# Side-chain substitutions in a nanobody against a blue-light sensor

A surface that mixes hydrocarbon with charge poses a double problem: a binder must cover the nonpolar groups while supplying partners for the polar ones it takes out of water. Here that surface belongs to an FAD-dependent blue-light sensor from Alphaproteobacteria, and the binder is a nanobody. All structures and binding outcomes below come from computation, not from experiment.

Target sequence: MYLTRLLYVSDYNRDRPFNAAQMLKSAIAKNRANQITGALWFDGRQFIQVLEGGRHAVSETYHRIAHDERHNNIELVSCNSVTERFFPQWSMGYFGDTLTNQQTILRYSTSDKLIPNEMSPDSLLGLMMTLELKNLE

Starting nanobody: EVQLQASGGGLVQAGGSLRLSCAASRSLSSFLILGWYRQAPGKQRELVASIVGENFIDYPDSVKGRFAISRDNAENTVYLQMNSLKPEDTAVYYCNTVLRGNEDFWGQGTQVTVSS

A model of the two together, with the target as the first chain:
């Protein structure tokens, strides 16, 4: 049985009606039901998400996200078979405070601005892991 | 777990204002979503204001321009300022949060009644 870790980025579609909170609550409930763990960055403008779980569940979840009109410009950053979960909580961790996290962003990026398209898959994953460890303290 | 205590409801005449408060038992920075919902008799509970992440605030068209959600991180309190109230705003109002890593948590409701 393979664990799969998938990392994607996207923009939030502000042209859709008010529903960011409902979208995230639904995603959290579905992930929990499918034994998907991970981490989420949402700052009102963009998403960075790590999904970990069984290959089928992660694949189906990504397909749903890719067809959700509230995501624009979705890009698959990486998808790998892995030997352990890095985010073992049953629900999503959340990180979206750029002001509080500027030094952590700078550690993994060329600036203290979060620009996912200018970061390697390893840098993005490292950022998400470091943010998760800080929040477990 | 998380305890949420909503207060500030009451009876008000149409055109009036109320401010609802929701005190949380832990830091507001721990939450993915801070929200206010309402439920009128015989209707489904509906979202009327939300903050996602640090400052992403949304309202449905039915209350936009009249309601304002805010928070005081020092007091761990979320507010809903309701202006230009209409009889259609009569409902039990609930605060709701989603804690990172968990399901959502609900406060007990506070009744808002708007008389014509």
């Amino acid at each position: 049985m393979y664990l799969t870790r998938l990392l994607y980025v996207s923009d939030y579609n502000r042209d859709r009606p008010f529903n960011a909170a409902q979208m995230l609550k639904s995603a959290i409930a579905k992930n929990r039901a499918n034994q998907i763990t991970g981490a989420l960055w949402f700052d009102g403008r963009q998403f960075i998400q790590v999904l970990e779980g069984g290959r089928h569940a992660v694949s189906e979840t990504y397909h749903r996200i890719a067809h959700d009109e509230r995501h624009n410009n979705i890009e698959l950053v990486s998808c790998n078979s892995v030997t352990e979960r890095f985010f073992p909580q049953w629900s999503m961790g959340y990180f979206g405070d750029t002001l509080t996290n500027q030094q952590t962003i700078l550690r993994y990026s060329t600036s203290d601005k979060l620009i996912p398209n200018e970061m390697s898959p390893d840098s993005l994953l490292g950022l998400m892991m470091t943010l998760e460890l800080k929040n477990l303290e | 777990e998380v305890q949420l205590q909503a207060s500030g409801g009451g009876l008000v005449q149409a055109g009036g204002s109320l401010r609802l408060s929701c005190a949380a038992s832990r830091s507001l920075s721990s939450f993915l979503i801070l929200g206010w919902y309402r439920q009128a008799p015989g209707k489904q509970r509906e979202l009327v204001a939300s903050i996602v992440g640090e400052n992403f605030i949304d309202y449905p068209d039915s209350v936009k321009g009249r309601f304002a959600i805010s928070r005081d991180n020092a007091e761990n309190t979320v507010y809903l300022q309701m202006n230009s109230l209409k009889p259609e705003d009569t409902a039990v109002y609930y605060c709701n949060t989603v804690l990172r890593g968990n399901e959502d948590f609900w406060g007990q409701g506070t009744q808002v009644t708007v008389s014509s």

Numbering is sequential along each chain and follows no antibody scheme. Substitutions are always in the binder, and each variant is compared with the working design, the best so far.

Initially, the target's helical Lys25 forms hydrogen bonds with binder Tyr37 and Asn96 and a salt bridge with Asp104. Binder Leu32 rests on target Tyr94, while Ile33 and Val52 meet target Ala21.

## F56R + R100Y

F56R + R100Y scores above the starting design. In CDR2, Phe56 lies against target Arg14, Ala20, Phe42 and Gly44, whereas arginine lies against Phe18 and Phe42, aromatic rings that may suit its flat, cationic end. In CDR3, Arg100's hydrogen bond to target Asn135 gives way to one from the Tyr100 backbone to target Trp90. Binder Asp58 and Asn102 also gain hydrogen bonds to the backbone of target Ala20 and Ser91, respectively. Neither substitution can be credited alone, and both enter the working design.

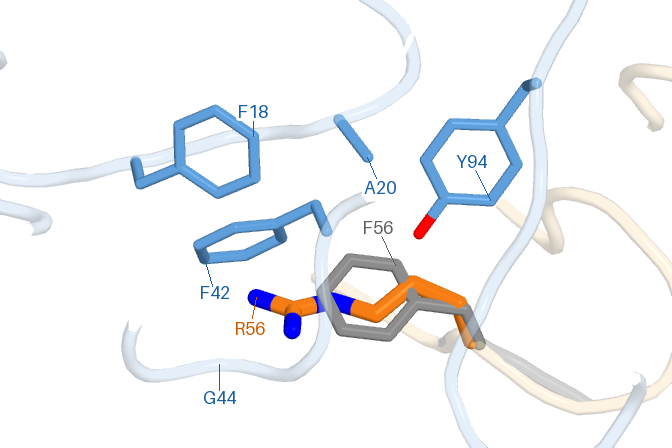
F56R near target Phe18, Ala20 and Phe42, with the old binder overlaid on the new pose (old side chain gray, new orange, target blue). In every panel, a dashed line is a polar contact in that particular model; the text goes by what most predictions agree on, which may be fewer bonds.

## S50L + N102L

S50L + N102L brings a large predicted loss. Ser50 in CDR2 only grazes target Asn19 and Ala21, but Asn102 hydrogen-bonds to the backbone of target Ser91 and Met92, which a leucine side chain cannot do. The variant has no reliable pose, so that explanation remains an inference.

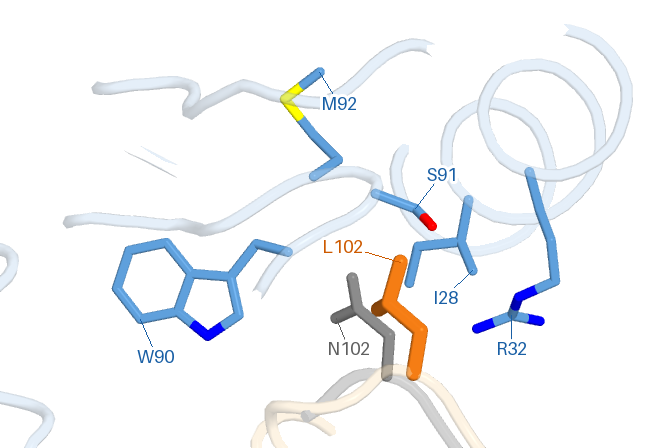
N102L overlaid on the earlier pose, beside target Ile28, Ser91 and Met92.

## L32R + I33T

With L32R + I33T, the nanobody scores far below the working design. In CDR1, Leu32 covers target Leu24 and Tyr94, and Ile33 covers Ala21, Leu24 and Lys25. No dependable pose emerges; a charge and a smaller, polar side chain probably suit this largely nonpolar patch poorly.

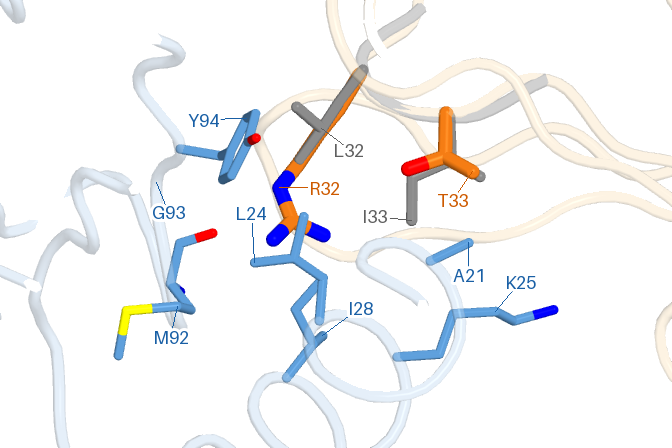
L32R + I33T overlaid on the earlier pose, near target Ala21, Leu24 and Tyr94.

## R56G + D58S

A predicted loss follows R56G + D58S. Glycine has no side chain to replace Arg56 against target Phe18 and Phe42, and makes no lasting contact. Ser58 hydrogen-bonds to target Asn19 but lacks the aspartate's bond to the Ala20 backbone. The new bond apparently does not repay what is removed.

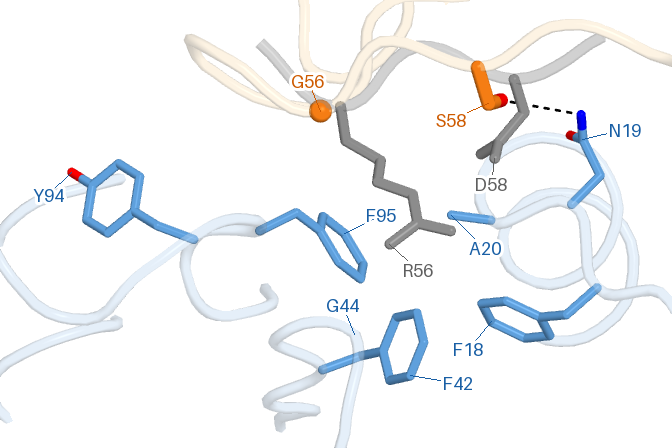
R56G + D58S with target Phe18, Asn19, Ala20 and Phe42.

## V52W + R56N

V52W + R56N scores far below the working design. Val52 in CDR2 sits among target Ala20, Ala21, Leu24 and Tyr94, where an indole may be too bulky. Asparagine also has less reach than Arg56 toward the target's phenylalanines. The complex cannot be modelled with confidence, leaving either cause possible.

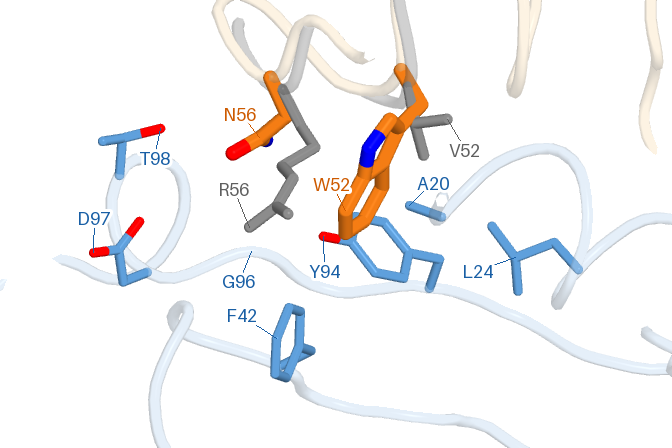
V52W + R56N overlaid on the earlier pose, near target Ala20, Leu24, Phe42 and Tyr94.

## R56E + G101E

The acidic pair R56E + G101E gives a predicted loss. Glu56 hydrogen-bonds to target Tyr94 but leaves Phe18 and Phe42, while Glu101, like the glycine, only brushes target Arg32, Gln89 and Trp90. Binder Tyr37 gains packing on target Lys25, but Val52 loses Leu24 and Asp58 loses Asn19 and Ala20. A loosened CDR2 may explain the result.

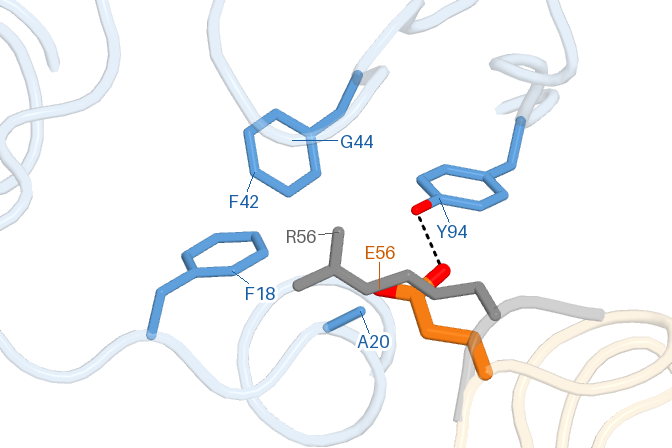
R56E among target Phe18, Phe42 and Tyr94.

## V52W + V98W

For V52W + V98W, the predicted loss is large. The valines fit against the target helix, Val52 around Ala21 and Val98 on Lys25, and the tryptophans yield no credible pose. This second result with Trp52 is consistent with crowding, although neither variant isolates it.

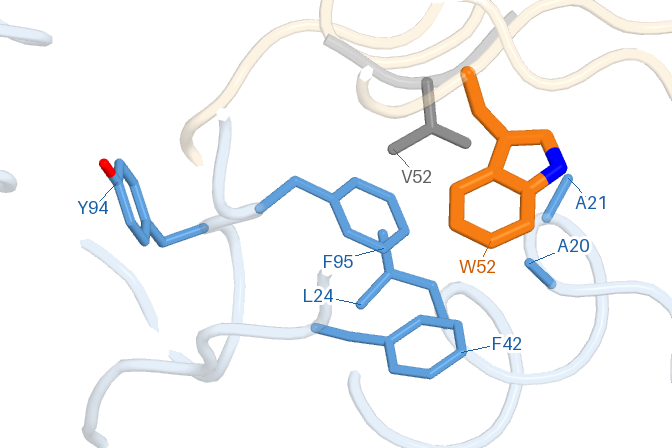
V52W with target Ala20, Ala21, Leu24 and Tyr94.

## S50H + N102S

S50H + N102S scores well below the working design, by a wide margin. Histidine adds bulk where Ser50 scarcely meets the target, and serine may be too short to reproduce Asn102's bonds to target Ser91 and Met92. The pose is too uncertain to distinguish these effects.

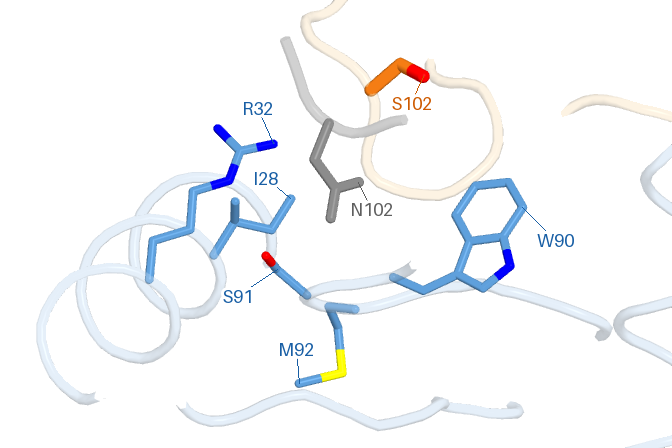
N102S with target Ile28, Ser91 and Met92.

## R56S + D104P

R56S + D104P produces a large predicted loss. Proline removes the carboxylate that pairs with target Lys25 and may distort CDR3, while serine is unlikely to reach the aromatic rings that Arg56 contacts. No trustworthy placement is found.

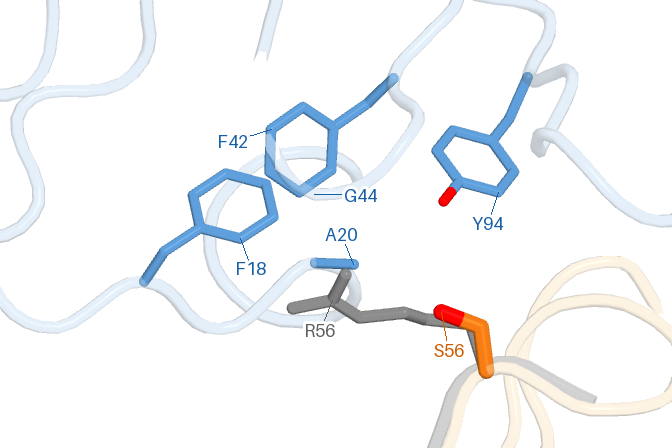
R56S overlaid on the earlier pose, near target Phe18 and Phe42.

## R56Y + N102H

The variant R56Y + N102H scores below the working design. Tyr56 retains target Phe18 and Phe42 and adds Ala20. His102 lies along target Trp90, Ser91 and Met92 but lacks the asparagine's hydrogen bonds to the latter two. Binder Gly101 gains a backbone bond to target Arg32, while Asp58 loses Asn19 and Ala20. Added packing seems not to offset the missing polar contacts.

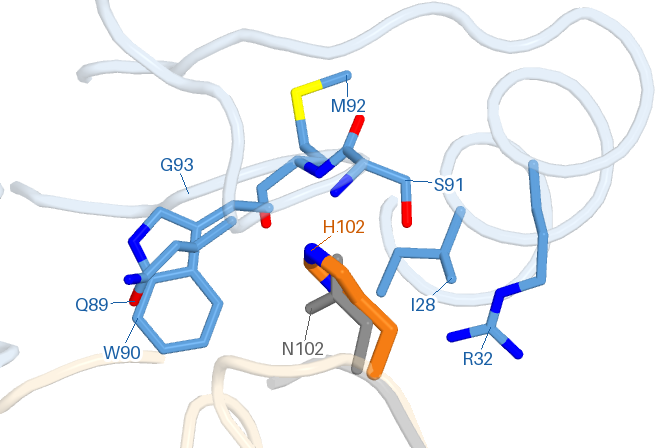
N102H beside target Trp90, Ser91 and Met92.

## Y100W + D104E

Y100W + D104E brings a predicted gain. Trp100 gives up the tyrosine's backbone bond to target Trp90 and settles against Tyr94 and Asn135, plausibly burying more surface with its larger ring. Glu104 preserves the salt bridge to target Lys25 with a longer side chain.

Elsewhere, binder Glu54 gains a hydrogen bond to target Thr100, and Val98 leaves Lys25. Arg56 exchanges packing on target Phe18 for a bond to its backbone and contact with Ala20. The substitutions' separate contributions are unknown, and both are carried into the working design.

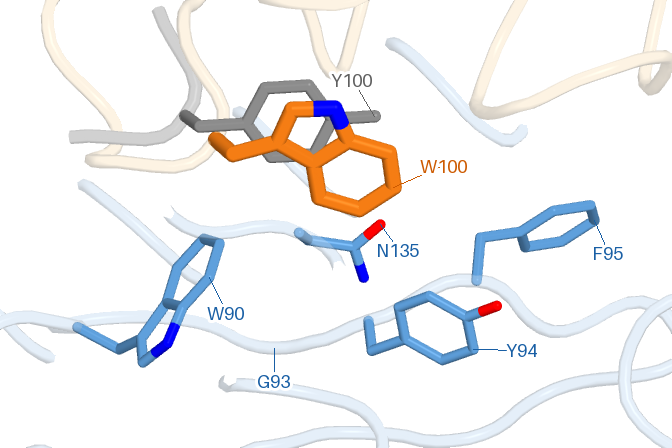
Y100W with target Trp90, Tyr94 and Asn135.

## W100R + N102Q

W100R + N102Q scores below this new working design. Arg100 only skims target Trp90 and Asn135, abandoning Tyr94. Gln102 keeps the bonds to target Ser91 and Met92 but loses the backbone bond to Arg32. Binder Val52 also loses target Leu24, and Arg56 loses Phe18 and Ala20, so the cost may be spread across both loops.

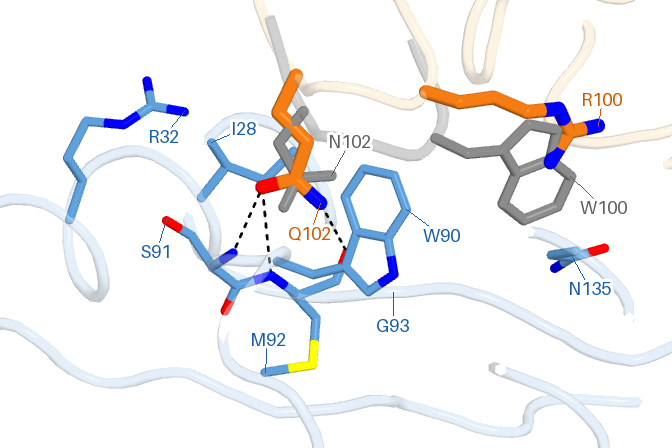
W100R + N102Q near target Arg32, Trp90, Ser91, Met92 and Asn135.

## I33Y + S50L

A large predicted loss accompanies I33Y + S50L. Both enlarge side chains facing target Ala21, where Ile33 already makes close contact and Ser50 makes little. Overfilling is a reasonable inference, though there is no reliable pose to confirm it.

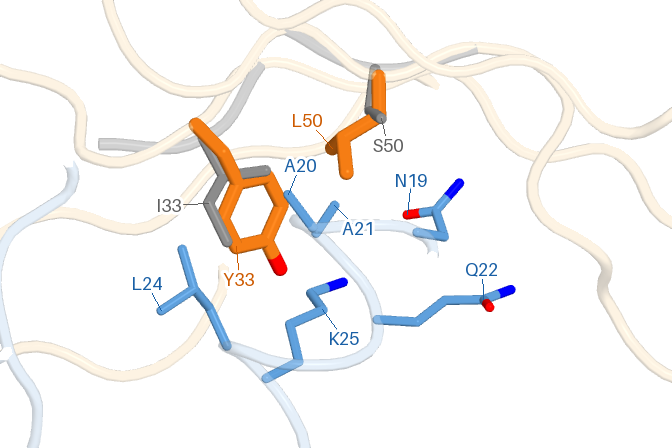
I33Y + S50L overlaid on the earlier pose, near target Asn19, Ala21, Leu24 and Lys25.

## S50T + E54R

S50T + E54R scores below the working design. Thr50 adds contact with target Ala21. Arg54 removes a like-charge approach to target Asp97 but forms no salt bridge, loses the hydrogen bond to Thr100 and merely grazes Thr98. Binder Val52 loses target Leu24, while Arg56 loses Ala20 and reverts from bonding to packing with Phe18. These losses may outweigh any electrostatic relief.

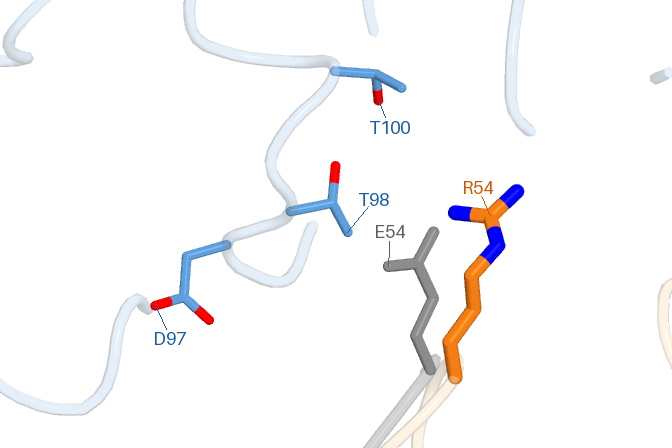
E54R near target Asp97, Thr98 and Thr100.

## R56K + N102H

R56K + N102H incurs a large predicted loss. Lys56 keeps target Ala20 but not Phe95 or the bond to the Phe18 backbone, suggesting that positive charge alone does not replace arginine. His102 bonds to target Met92 but no longer to Ser91, and binder Ile33 loses target Leu24.

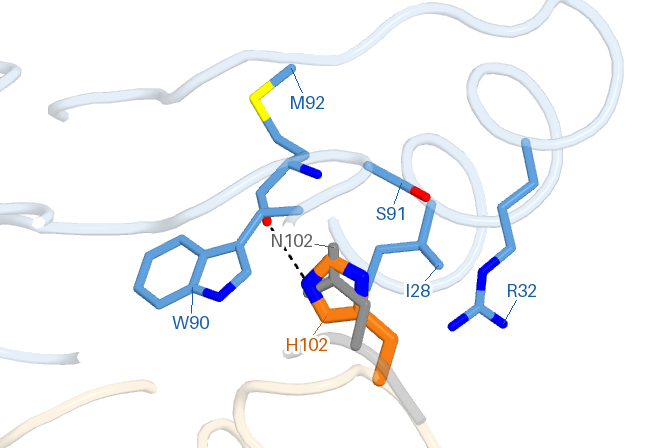
N102H with target Arg32, Ser91 and Met92.

## I33Y + D58S

With I33Y + D58S, the design scores far below the working one. Tyrosine may crowd the target helix at Ala21, Leu24 and Lys25, and serine removes the carboxylate that bonds to the Ala20 backbone. Each has appeared in an earlier loss, and the uncertain pose cannot separate them.

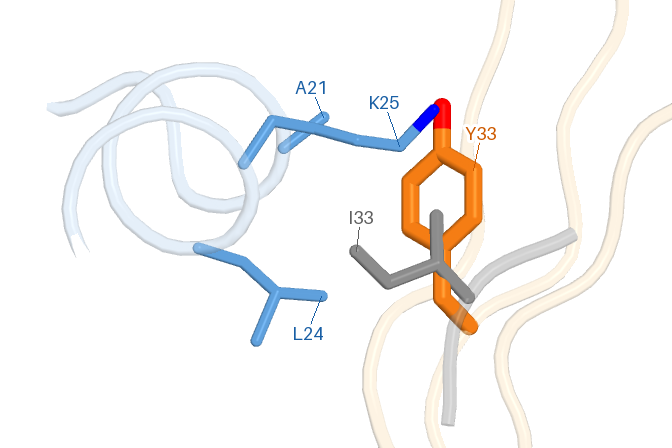
I33Y with target Ala21, Leu24 and Lys25.

## D58N + W100R

D58N + W100R results in a predicted loss. Asn58 preserves the aspartate's contacts with target Asn19 and Ala20. Arg100 keeps target Asn135 and bonds through its backbone to Trp90, but again leaves Tyr94. Binder Arg56 trades its Phe18 bond for contacts with target Phe42 and Tyr94, Val98 regains Lys25, and Glu54 loses Thr100. Removing the indole is a plausible cause, though not an isolated one.

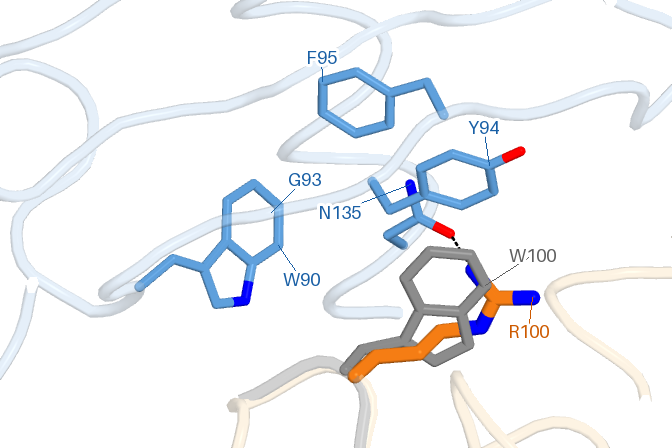
W100R near target Trp90, Tyr94 and Asn135.

## L32V + G101F

L32V + G101F scores far below the working design. Val32 retains target Leu24 and adds Tyr94, and Phe101 lies against target Gln89, Trp90 and Leu136, where glycine contributes little. However, binder Val52 loses target Leu24, and Glu54 and Arg56 lose their bonds to Thr100 and Phe18. The contacts do not fully explain the size of the drop.

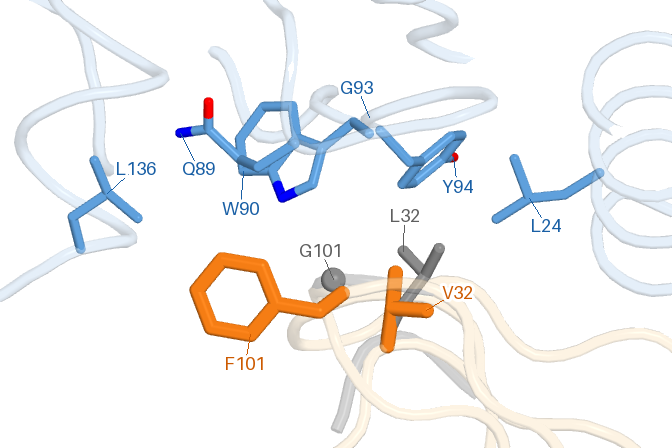
L32V + G101F with target Leu24, Gln89, Trp90, Tyr94 and Leu136.

## The resulting design

The best design overall comes from Y100W + D104E and differs from the start by F56R + R100W + D104E. It scores far above the starting nanobody, with a confidently predicted interface.

Final nanobody: EVQLQASGGGLVQAGGSLRLSCAASRSLSSFLILGWYRQAPGKQRELVASIVGENRIDYPDSVKGRFAISRDNAENTVYLQMNSLKPEDTAVYYCNTVLWGNEEFWGQGTQVTVSS

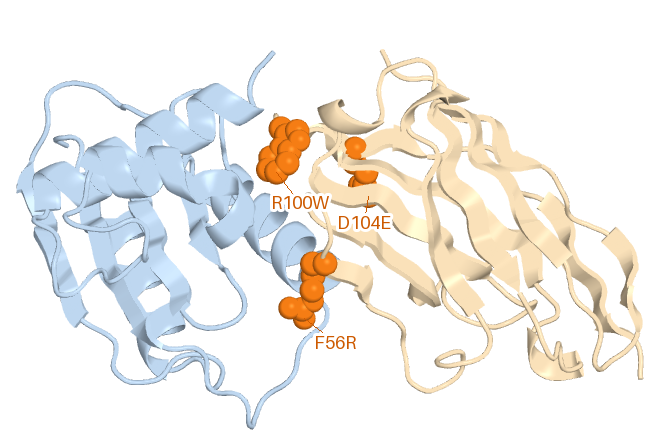
The final complex, with the target pale blue, the binder pale orange and side chains that differ from the start as orange spheres.

## What the predictions favor

Because substitutions come in pairs, these preferences are inferences. Against the target helix around Ala21 and Leu24, the predictions favor moderate aliphatic side chains: Leu32, Ile33 and Val52, with a small Ser50 nearby. Target Lys25 is served by hydrogen bonds from binder Tyr37 and Asn96 and an acid at position 104.

The target's exposed backbone calls for polar partners: Arg56 for Phe18, Asp58 for Ala20, and Asn102 for Ser91 and Met92. Binder Glu54 bonds to target Thr100 despite the nearby Asp97. Aromatic bulk is favored at binder position 100, where tryptophan covers target Tyr94 and Asn135.

The predictions disfavor large rings at binder positions 33, 52 and 101, enlargement of Ser50, replacement of Arg56 or Asn102, and added packing that comes at the expense of existing hydrogen bonds.